# Editing a minibinder against a bacterial CoA-binding domain protein

The target is a bacterial protein containing a CoA-binding domain, and the sequence here may cover just one domain.

Target sequence: MNEKETISYIINTSKNIAIFALSPDKTKASYRVAEFLQRKNYKIFPIYPKEEFILNEKVYRNLDQIEEKIDTLILFRKGEVALEILPKLVEKNIKNLWLQLGISNETAKEECKKLDINFIQNRCIMLEYPHFKTKEK

The site combines loops and helices, with nonpolar side chains flanked by charged ones. A 70-residue minibinder lays two helices across it.

Starting binder: NVTVADIIAFLRQRRRELRAIARELRRHARAGNPELAQFVADQGRERREEARADFRELMRRYRESLAANQ

Predicted structure:
Amino acid sequence: MNEKETISYIINTSKNIAIFALSPDKTKASYRVAEFLQRKNYKIFPIYPKEEFILNEKVYRNLDQIEEKIDTLILFRKGEVALEILPKLVEKNIKNLWLQLGISNETAKEECKKLDINFIQNRCIMLEYPHFKTKEK
Amino acid sequence: NVTVADIIAFLRQRRRELRAIARELRRHARAGNPELAQFVADQGRERREEARADFRELMRRYRESLAANQ
Repeated sequence: MNEKETISYIINTSKNIAIFALSPDKTKASYRVAEFLQRKNYKIFPIYPKEEFILNEKVYRNLDQIEEKIDTLILFRKGEVALEILPKLVEKNIKNLWLQLGISNETAKEECKKLDINFIQNRCIMLEYPHFKTKEK
Repeated sequence: NVTVADIIAFLRQRRRELRAIARELRRHARAGNPELAQFVADQGRERREEARADFRELMRRYRESLAANQ
């Protein structure tokens, strides 16, 4: 799939979305994007080192603590983390990795291709949503 | 330990990322979408703040590497 097809696939098929470094600060992009996704009926799984709840969802410290199947991980940290987290994505059978705007890692991109993980970088899912979300019949 | 090559790679990667945000900002500004352009600009500010913090930590580790050359 090309990038546009991958964006469309992730937006239209994801249900459970883990958000890495989801800040509890309402002025941060991670919070605003997560709030947007929640309003669009995605189930959000915040990953953050503090807080018990963010956006009325339980906060997890890492992916291992999430028992539910995760469709997509959204990353709000430096791109080096994308490469580091790939073994865990494979272990948990997470098929979509989305690096937010201003975050990229070309090595992680190539590794995701080998691992059959759909990979988007340097895009804001909130900004792409209205252009790619299909209407239901 | 942190090397000069690690520092150069860090700076090149951050420059690449910030250039990508600048391109998105210009795209939305040219399209006449000032609210979206502001949102992109805010994300750029957040990324710069994080990059500065990460750079301070990287340089701290680099100085420790120099002191530990025994």

All structures and binding effects here come from computation rather than measurement.

Binder helix 1 runs along the target's Leu101–Ser104 loop, while helix 2 reaches target Ala29, Arg32, Arg77 and Met126. Below, residues belong to the binder unless marked as the target's. Each mutant is made from and compared with the current lead, initially the starting design.

## E24M/E46W

E24M/E46W appears highly detrimental to predicted binding. Met24 still touches target Leu101 but cannot keep Glu24's salt bridge to target Arg123. Trp46 stays against target Lys28, losing Glu46's packing and backbone hydrogen bond with target Ala29. Either polar loss could matter.

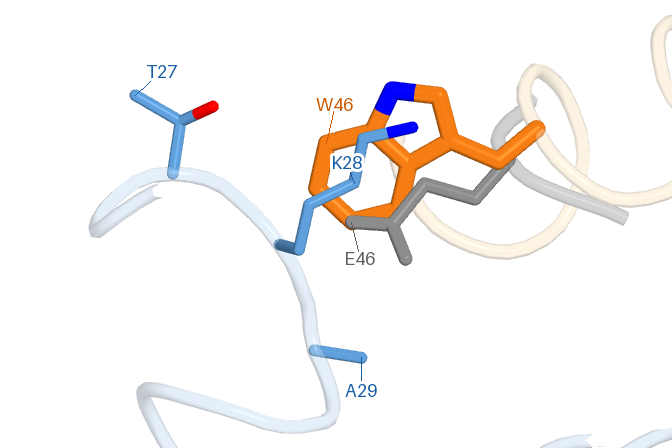
E46W beside target Lys28 and Ala29, with the old side chain gray, the new one orange and target residues blue. Each close-up shows one of several predicted models, with close polar atoms joined by dashes; the description keeps to bonds found in a majority of the models.

## V40A/Q43K

Predicted affinity declines with V40A/Q43K. Ala40 loses valine's contact with target Leu101, and Lys43 only grazes target Ala29 and Leu101, where glutamine packed. A charge may be unwelcome in this nonpolar patch, though the two edits are not separated.

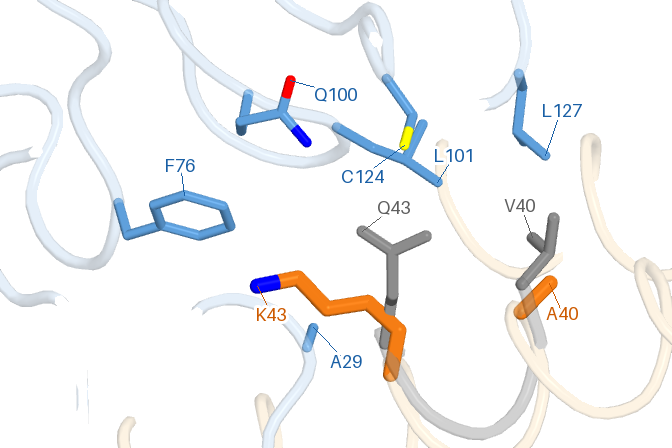
Q43K and V40A near target Ala29, Phe76 and Leu101.

## D42R/E46A/E50Y

Modelled binding deteriorates sharply after D42R/E46A/E50Y. No reliable complex emerges, so only the old contacts offer clues: Asp42 and Glu50 pair with target Arg32 and Arg77, and Glu46 hydrogen-bonds to the target backbone. Arg42 would also plausibly repel target Arg32.

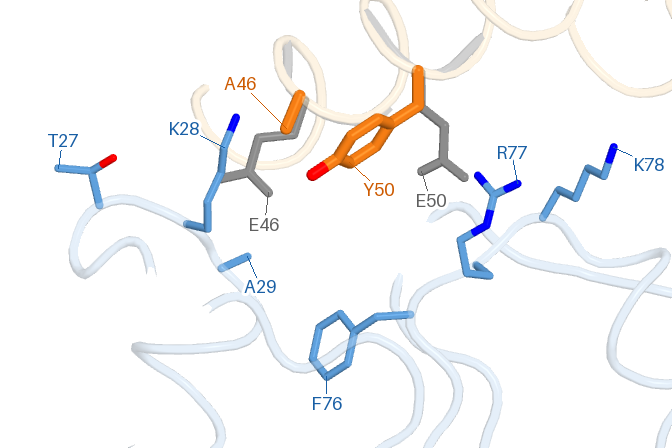
E50Y and E46A laid onto the lead's pose, near target Lys28, Ala29 and Arg77.

## R14L/E17F/D54E

The computed effect of R14L/E17F/D54E is strongly unfavorable, and the binder's placement becomes uncertain. Leucine cannot reproduce Arg14's salt bridge to target Glu80, nor phenylalanine Glu17's hydrogen bond to the backbone of target Ser104. D54E retains the charge that pairs with target Arg77.

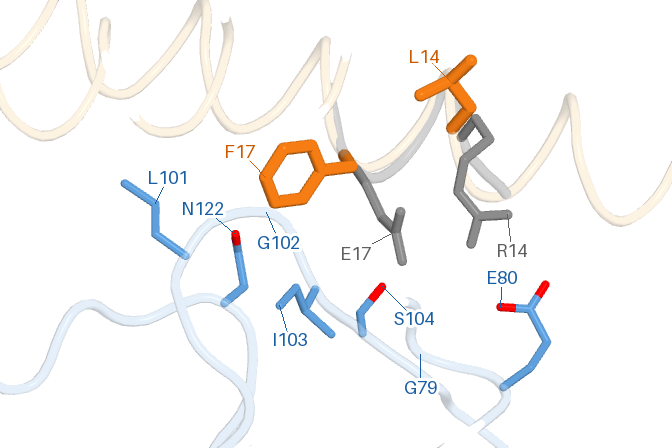
E17F and R14L superimposed on the lead's pose, near target Glu80, Ile103 and Ser104.

## F39Q/R47Q/E49W

With F39Q/R47Q/E49W, expected target engagement is greatly reduced, leaving no dependable pose. In the lead, Phe39 nestles among target Arg32, Cys124, Met126 and Leu127, a largely nonpolar surface that glutamine probably suits poorly. Arg47's contact with target Ile103 is also at stake, whereas Glu49 only skims target Lys28.

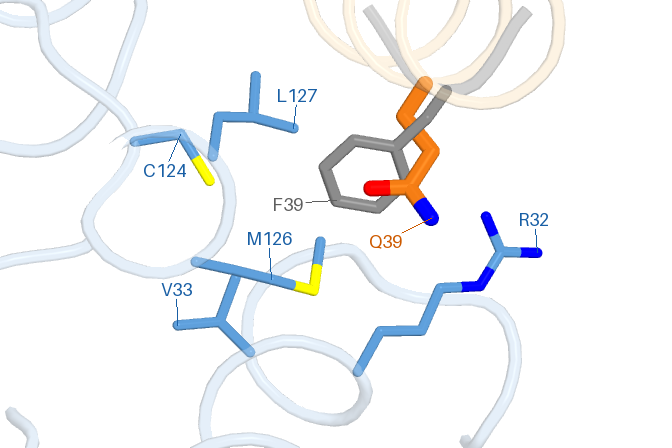
F39Q among target Arg32, Cys124, Met126 and Leu127.

## E46I/D54L

According to the model, E46I/D54L decreases binding. Isoleucine cannot accept the hydrogen bond from the backbone of target Ala29, and it hardly reaches target Lys28. Leu54 trades a salt bridge with target Arg77 for packing against target Lys78, which apparently does not cover the combined losses.

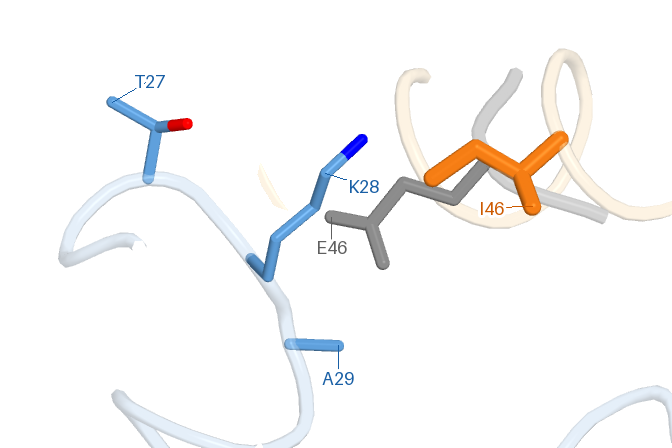
E46I beside target Thr27, Lys28 and Ala29.

## A20S/R47A

A20S/R47A appears detrimental to predicted binding. Ser20 gains a hydrogen bond to target Asn122, but Ala47 loses arginine's contact with target Ile103, and Asp54's salt bridge to target Arg77 goes too. Arginine's reach may be worth more than the new bond.

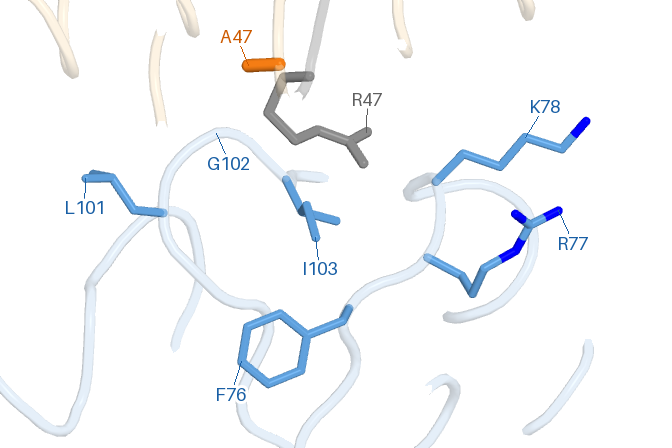
R47A near target Leu101, Gly102 and Ile103.

## R14V/E17Y

Predicted affinity falls steeply with R14V/E17Y, and the binder cannot be placed reliably. The side chains that engage target Glu80 and Ser104 are again replaced together. Tyrosine can hydrogen-bond, but may be too bulky to do so against this loop.

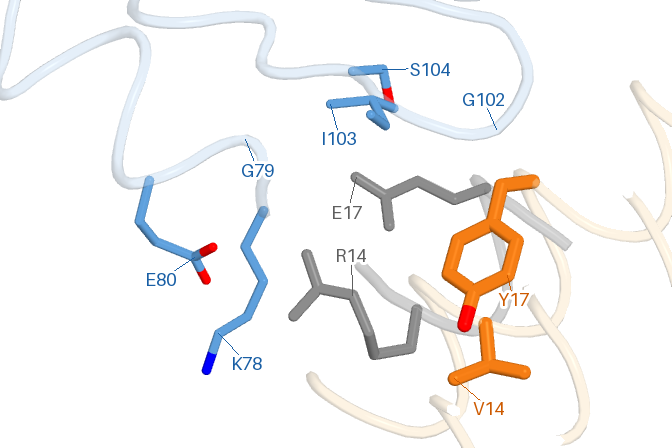
E17Y and R14V near target Glu80, Gly102 and Ser104.

## N33D/R47H

Modelled binding weakens after N33D/R47H. Loop position 33 makes no lasting target contact either way. His47 merely brushes target Gly102, where arginine rested on target Ile103, and Glu17 loses its backbone hydrogen bond to target Ser104. That makes R47H the likelier cause.

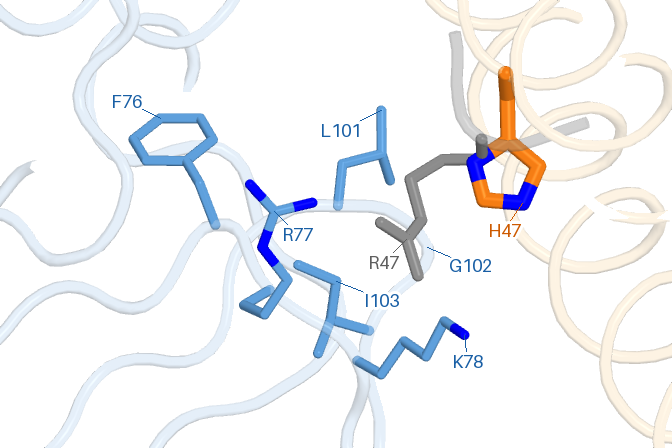
R47H beside target Gly102 and Ile103.

## L18R/Q43M

The computed effect of L18R/Q43M is strongly favorable, and both edits carry forward into a new lead. Met43 keeps glutamine's contacts with target Ala29 and Leu101 and adds target Cys124, suggesting that a flexible nonpolar chain suits this patch. Glu17 also gains packing and another hydrogen bond with target Ser104, while Arg14's salt bridge disappears. Position 18 has no stable target contact before or after, but could contribute indirectly.

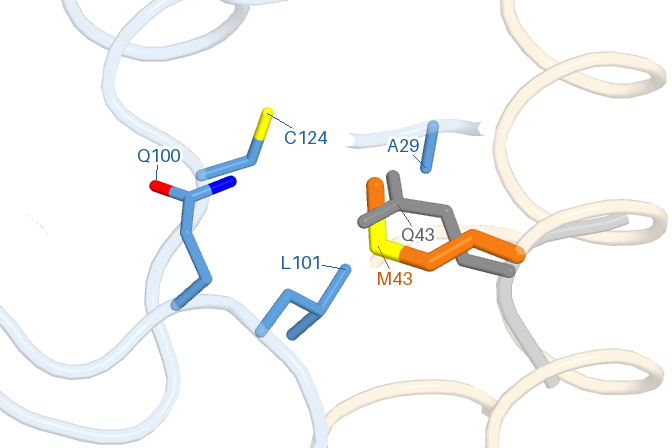
Q43M among target Ala29, Leu101 and Cys124.

## L11G/E50Q

With L11G/E50Q, expected engagement is comparable to the current lead, so neither edit is kept. Position 11 stays off the interface. Glu50 by now only grazes target Phe76, and Gln50 only grazes target Arg77, so there seems little to lose.

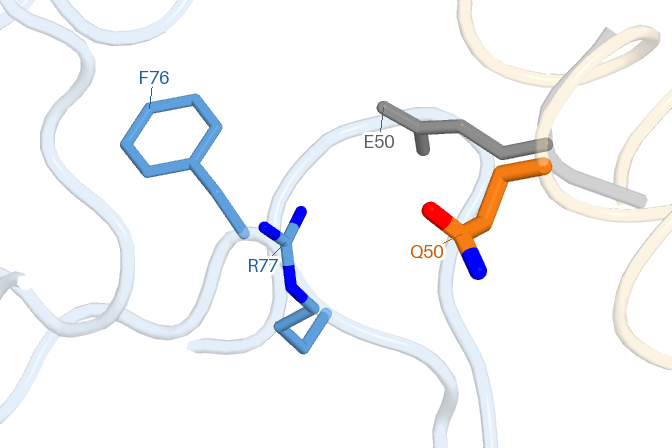
E50Q near target Phe76 and Arg77.

## E17F/V40E

According to the model, E17F/V40E greatly decreases binding, with no trustworthy complex to inspect. Phenylalanine cannot supply Glu17's hydrogen bonds to target Ser104. Glu40 would put a charge near target Leu101 and Leu127, which valine lightly touches. Either could be responsible.

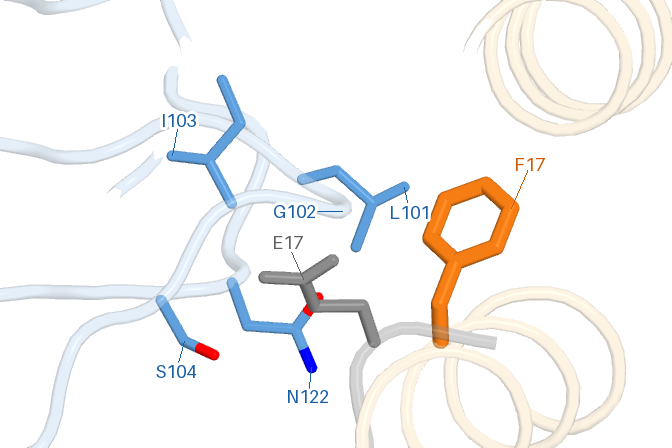
E17F beside target Gly102, Ile103 and Ser104.

## I21V/F39M

I21V/F39M appears harmful to predicted binding. Val21 keeps target Leu101 but loses target Gly102. Met39 holds target Arg32 and Met126 but gives up the ring's contacts with target Ala29 and Cys124. Both edits remain nonpolar, suggesting that size and shape matter too.

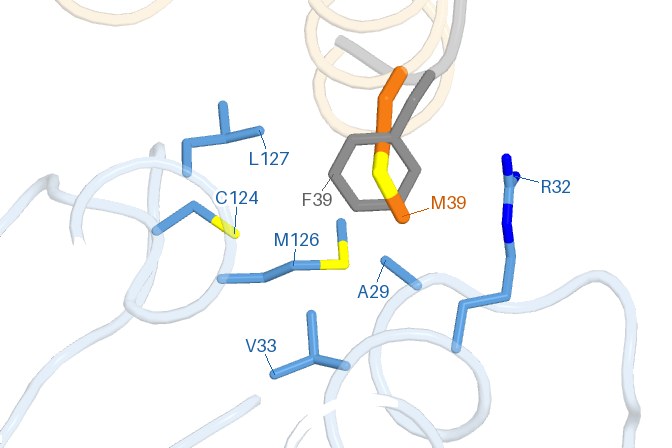
F39M among target Ala29, Arg32, Cys124 and Met126.

## Q13R/R30E/A53R

Predicted affinity is essentially unchanged with Q13R/R30E/A53R, and the current lead stays. Arg13 loses glutamine's hydrogen bond to the backbone of target Ser104, while positions 30 and 53 remain off the interface. A new salt bridge from Asp54 to target Lys78 may offset that loss.

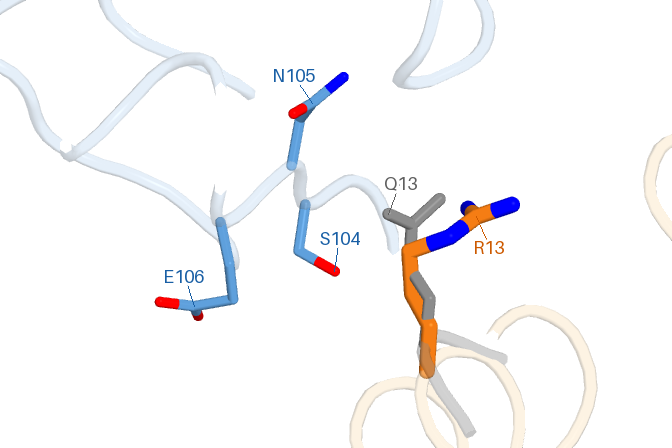
Q13R near target Ser104, Asn105 and Glu106.

## Q13R/E17H/R30E

Modelled binding improves after Q13R/E17H/R30E, and all three edits join the lead. Like glutamate, His17 lies against target Gly102, Ile103 and Ser104 and hydrogen-bonds to that serine, but its backbone partner shifts from target Ser104 to Gly102. Arg47 gains a hydrogen bond to the backbone of target Leu101.

Q13R and R30E also occur in the preceding neutral mutant, which points to E17H, although A53R clouds that comparison. Histidine's compact, polar ring may fit and bond where phenylalanine and tyrosine cannot.

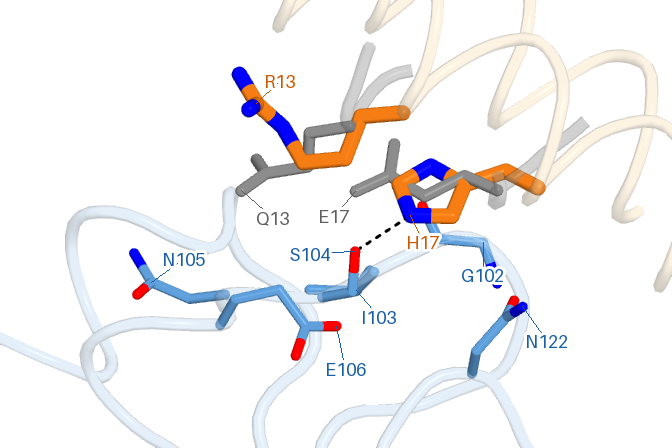
E17H and Q13R along target Gly102, Ile103 and Ser104.

## A20L/E35Q/D42Y

The computed effect of A20L/E35Q/D42Y is strongly unfavorable, and the pose is unresolved. Tyrosine removes the charge pairing Asp42 with target Arg32, and E35Q neutralizes another acid near that arginine. Leu20 might also crowd target Leu101 and Asn122, which alanine just reaches.

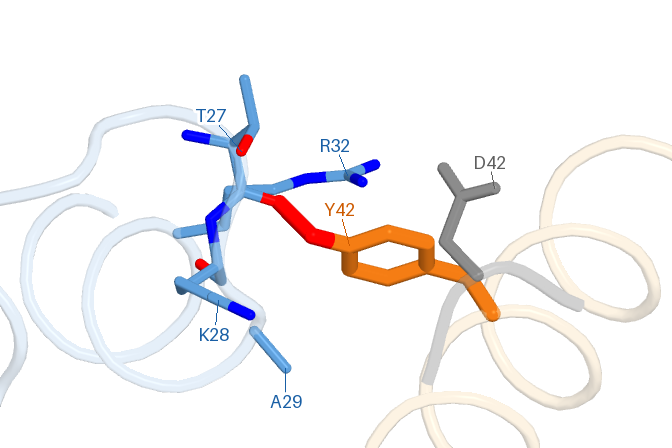
D42Y near target Lys28, Ala29 and Arg32.

## E24Q/V40S/E46S

With E24Q/V40S/E46S, expected engagement drops far below the current lead. Gln24 replaces a like-charge approach to target Glu128 with a hydrogen bond, but leaves target Leu101. Position 40 remains marginal. Ser46 loses glutamate's hold on target Lys28 and Ala29, including the backbone hydrogen bond, plausibly the largest cost.

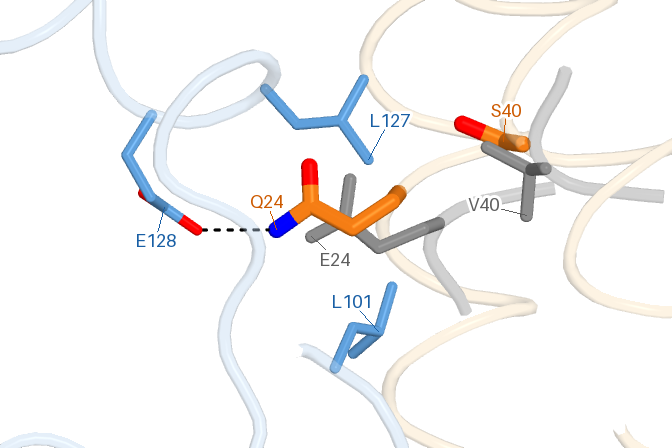
E24Q and V40S near target Leu101, Leu127 and Glu128.

## The final design and what this target wants

The best design carries Q13R/E17H/L18R/R30E/Q43M and is predicted to bind far better than the start, with a confidently modelled interface.

Final binder: NVTVADIIAFLRRRRRHRRAIARELRRHAEAGNPELAQFVADMGRERREEARADFRELMRRYRESLAANQ

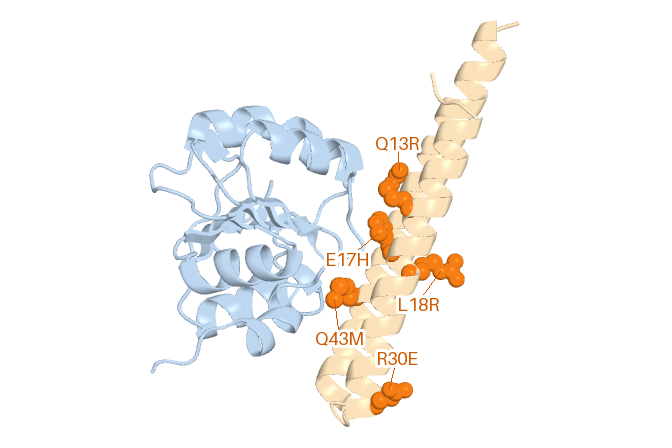
The final complex, with the target pale blue, the binder pale orange and side chains differing from the start as orange spheres.

Because every mutant combines edits, preferences at single positions are inferences. The predictions favor a well-filled nonpolar center: aromatic Phe39 against target Val33, Cys124 and Met126, flexible Met43 against target Ala29 and Leu101, and Ile21 on that same leucine. Glu24 and His28 add packing on target Leu127, and Arg27 hydrogen-bonds to target His131.

Around this center, they favor side chains that hydrogen-bond to the target's backbone: compact His17 to target Gly102, long Arg47 to target Leu101, and acidic Glu46 to target Ala29. Asp42 supplies a countercharge for target Arg32.

The predictions argue against phenylalanine or tyrosine at binder position 17, smaller side chains at 21, 39 or 47, lysine at 43, and removing the acids at 42 or 46. Every mutant replacing Val40 also fares worse. Added hydrophobicity looks most useful where the target is nonpolar and no hydrogen bond or salt bridge is sacrificed at that position.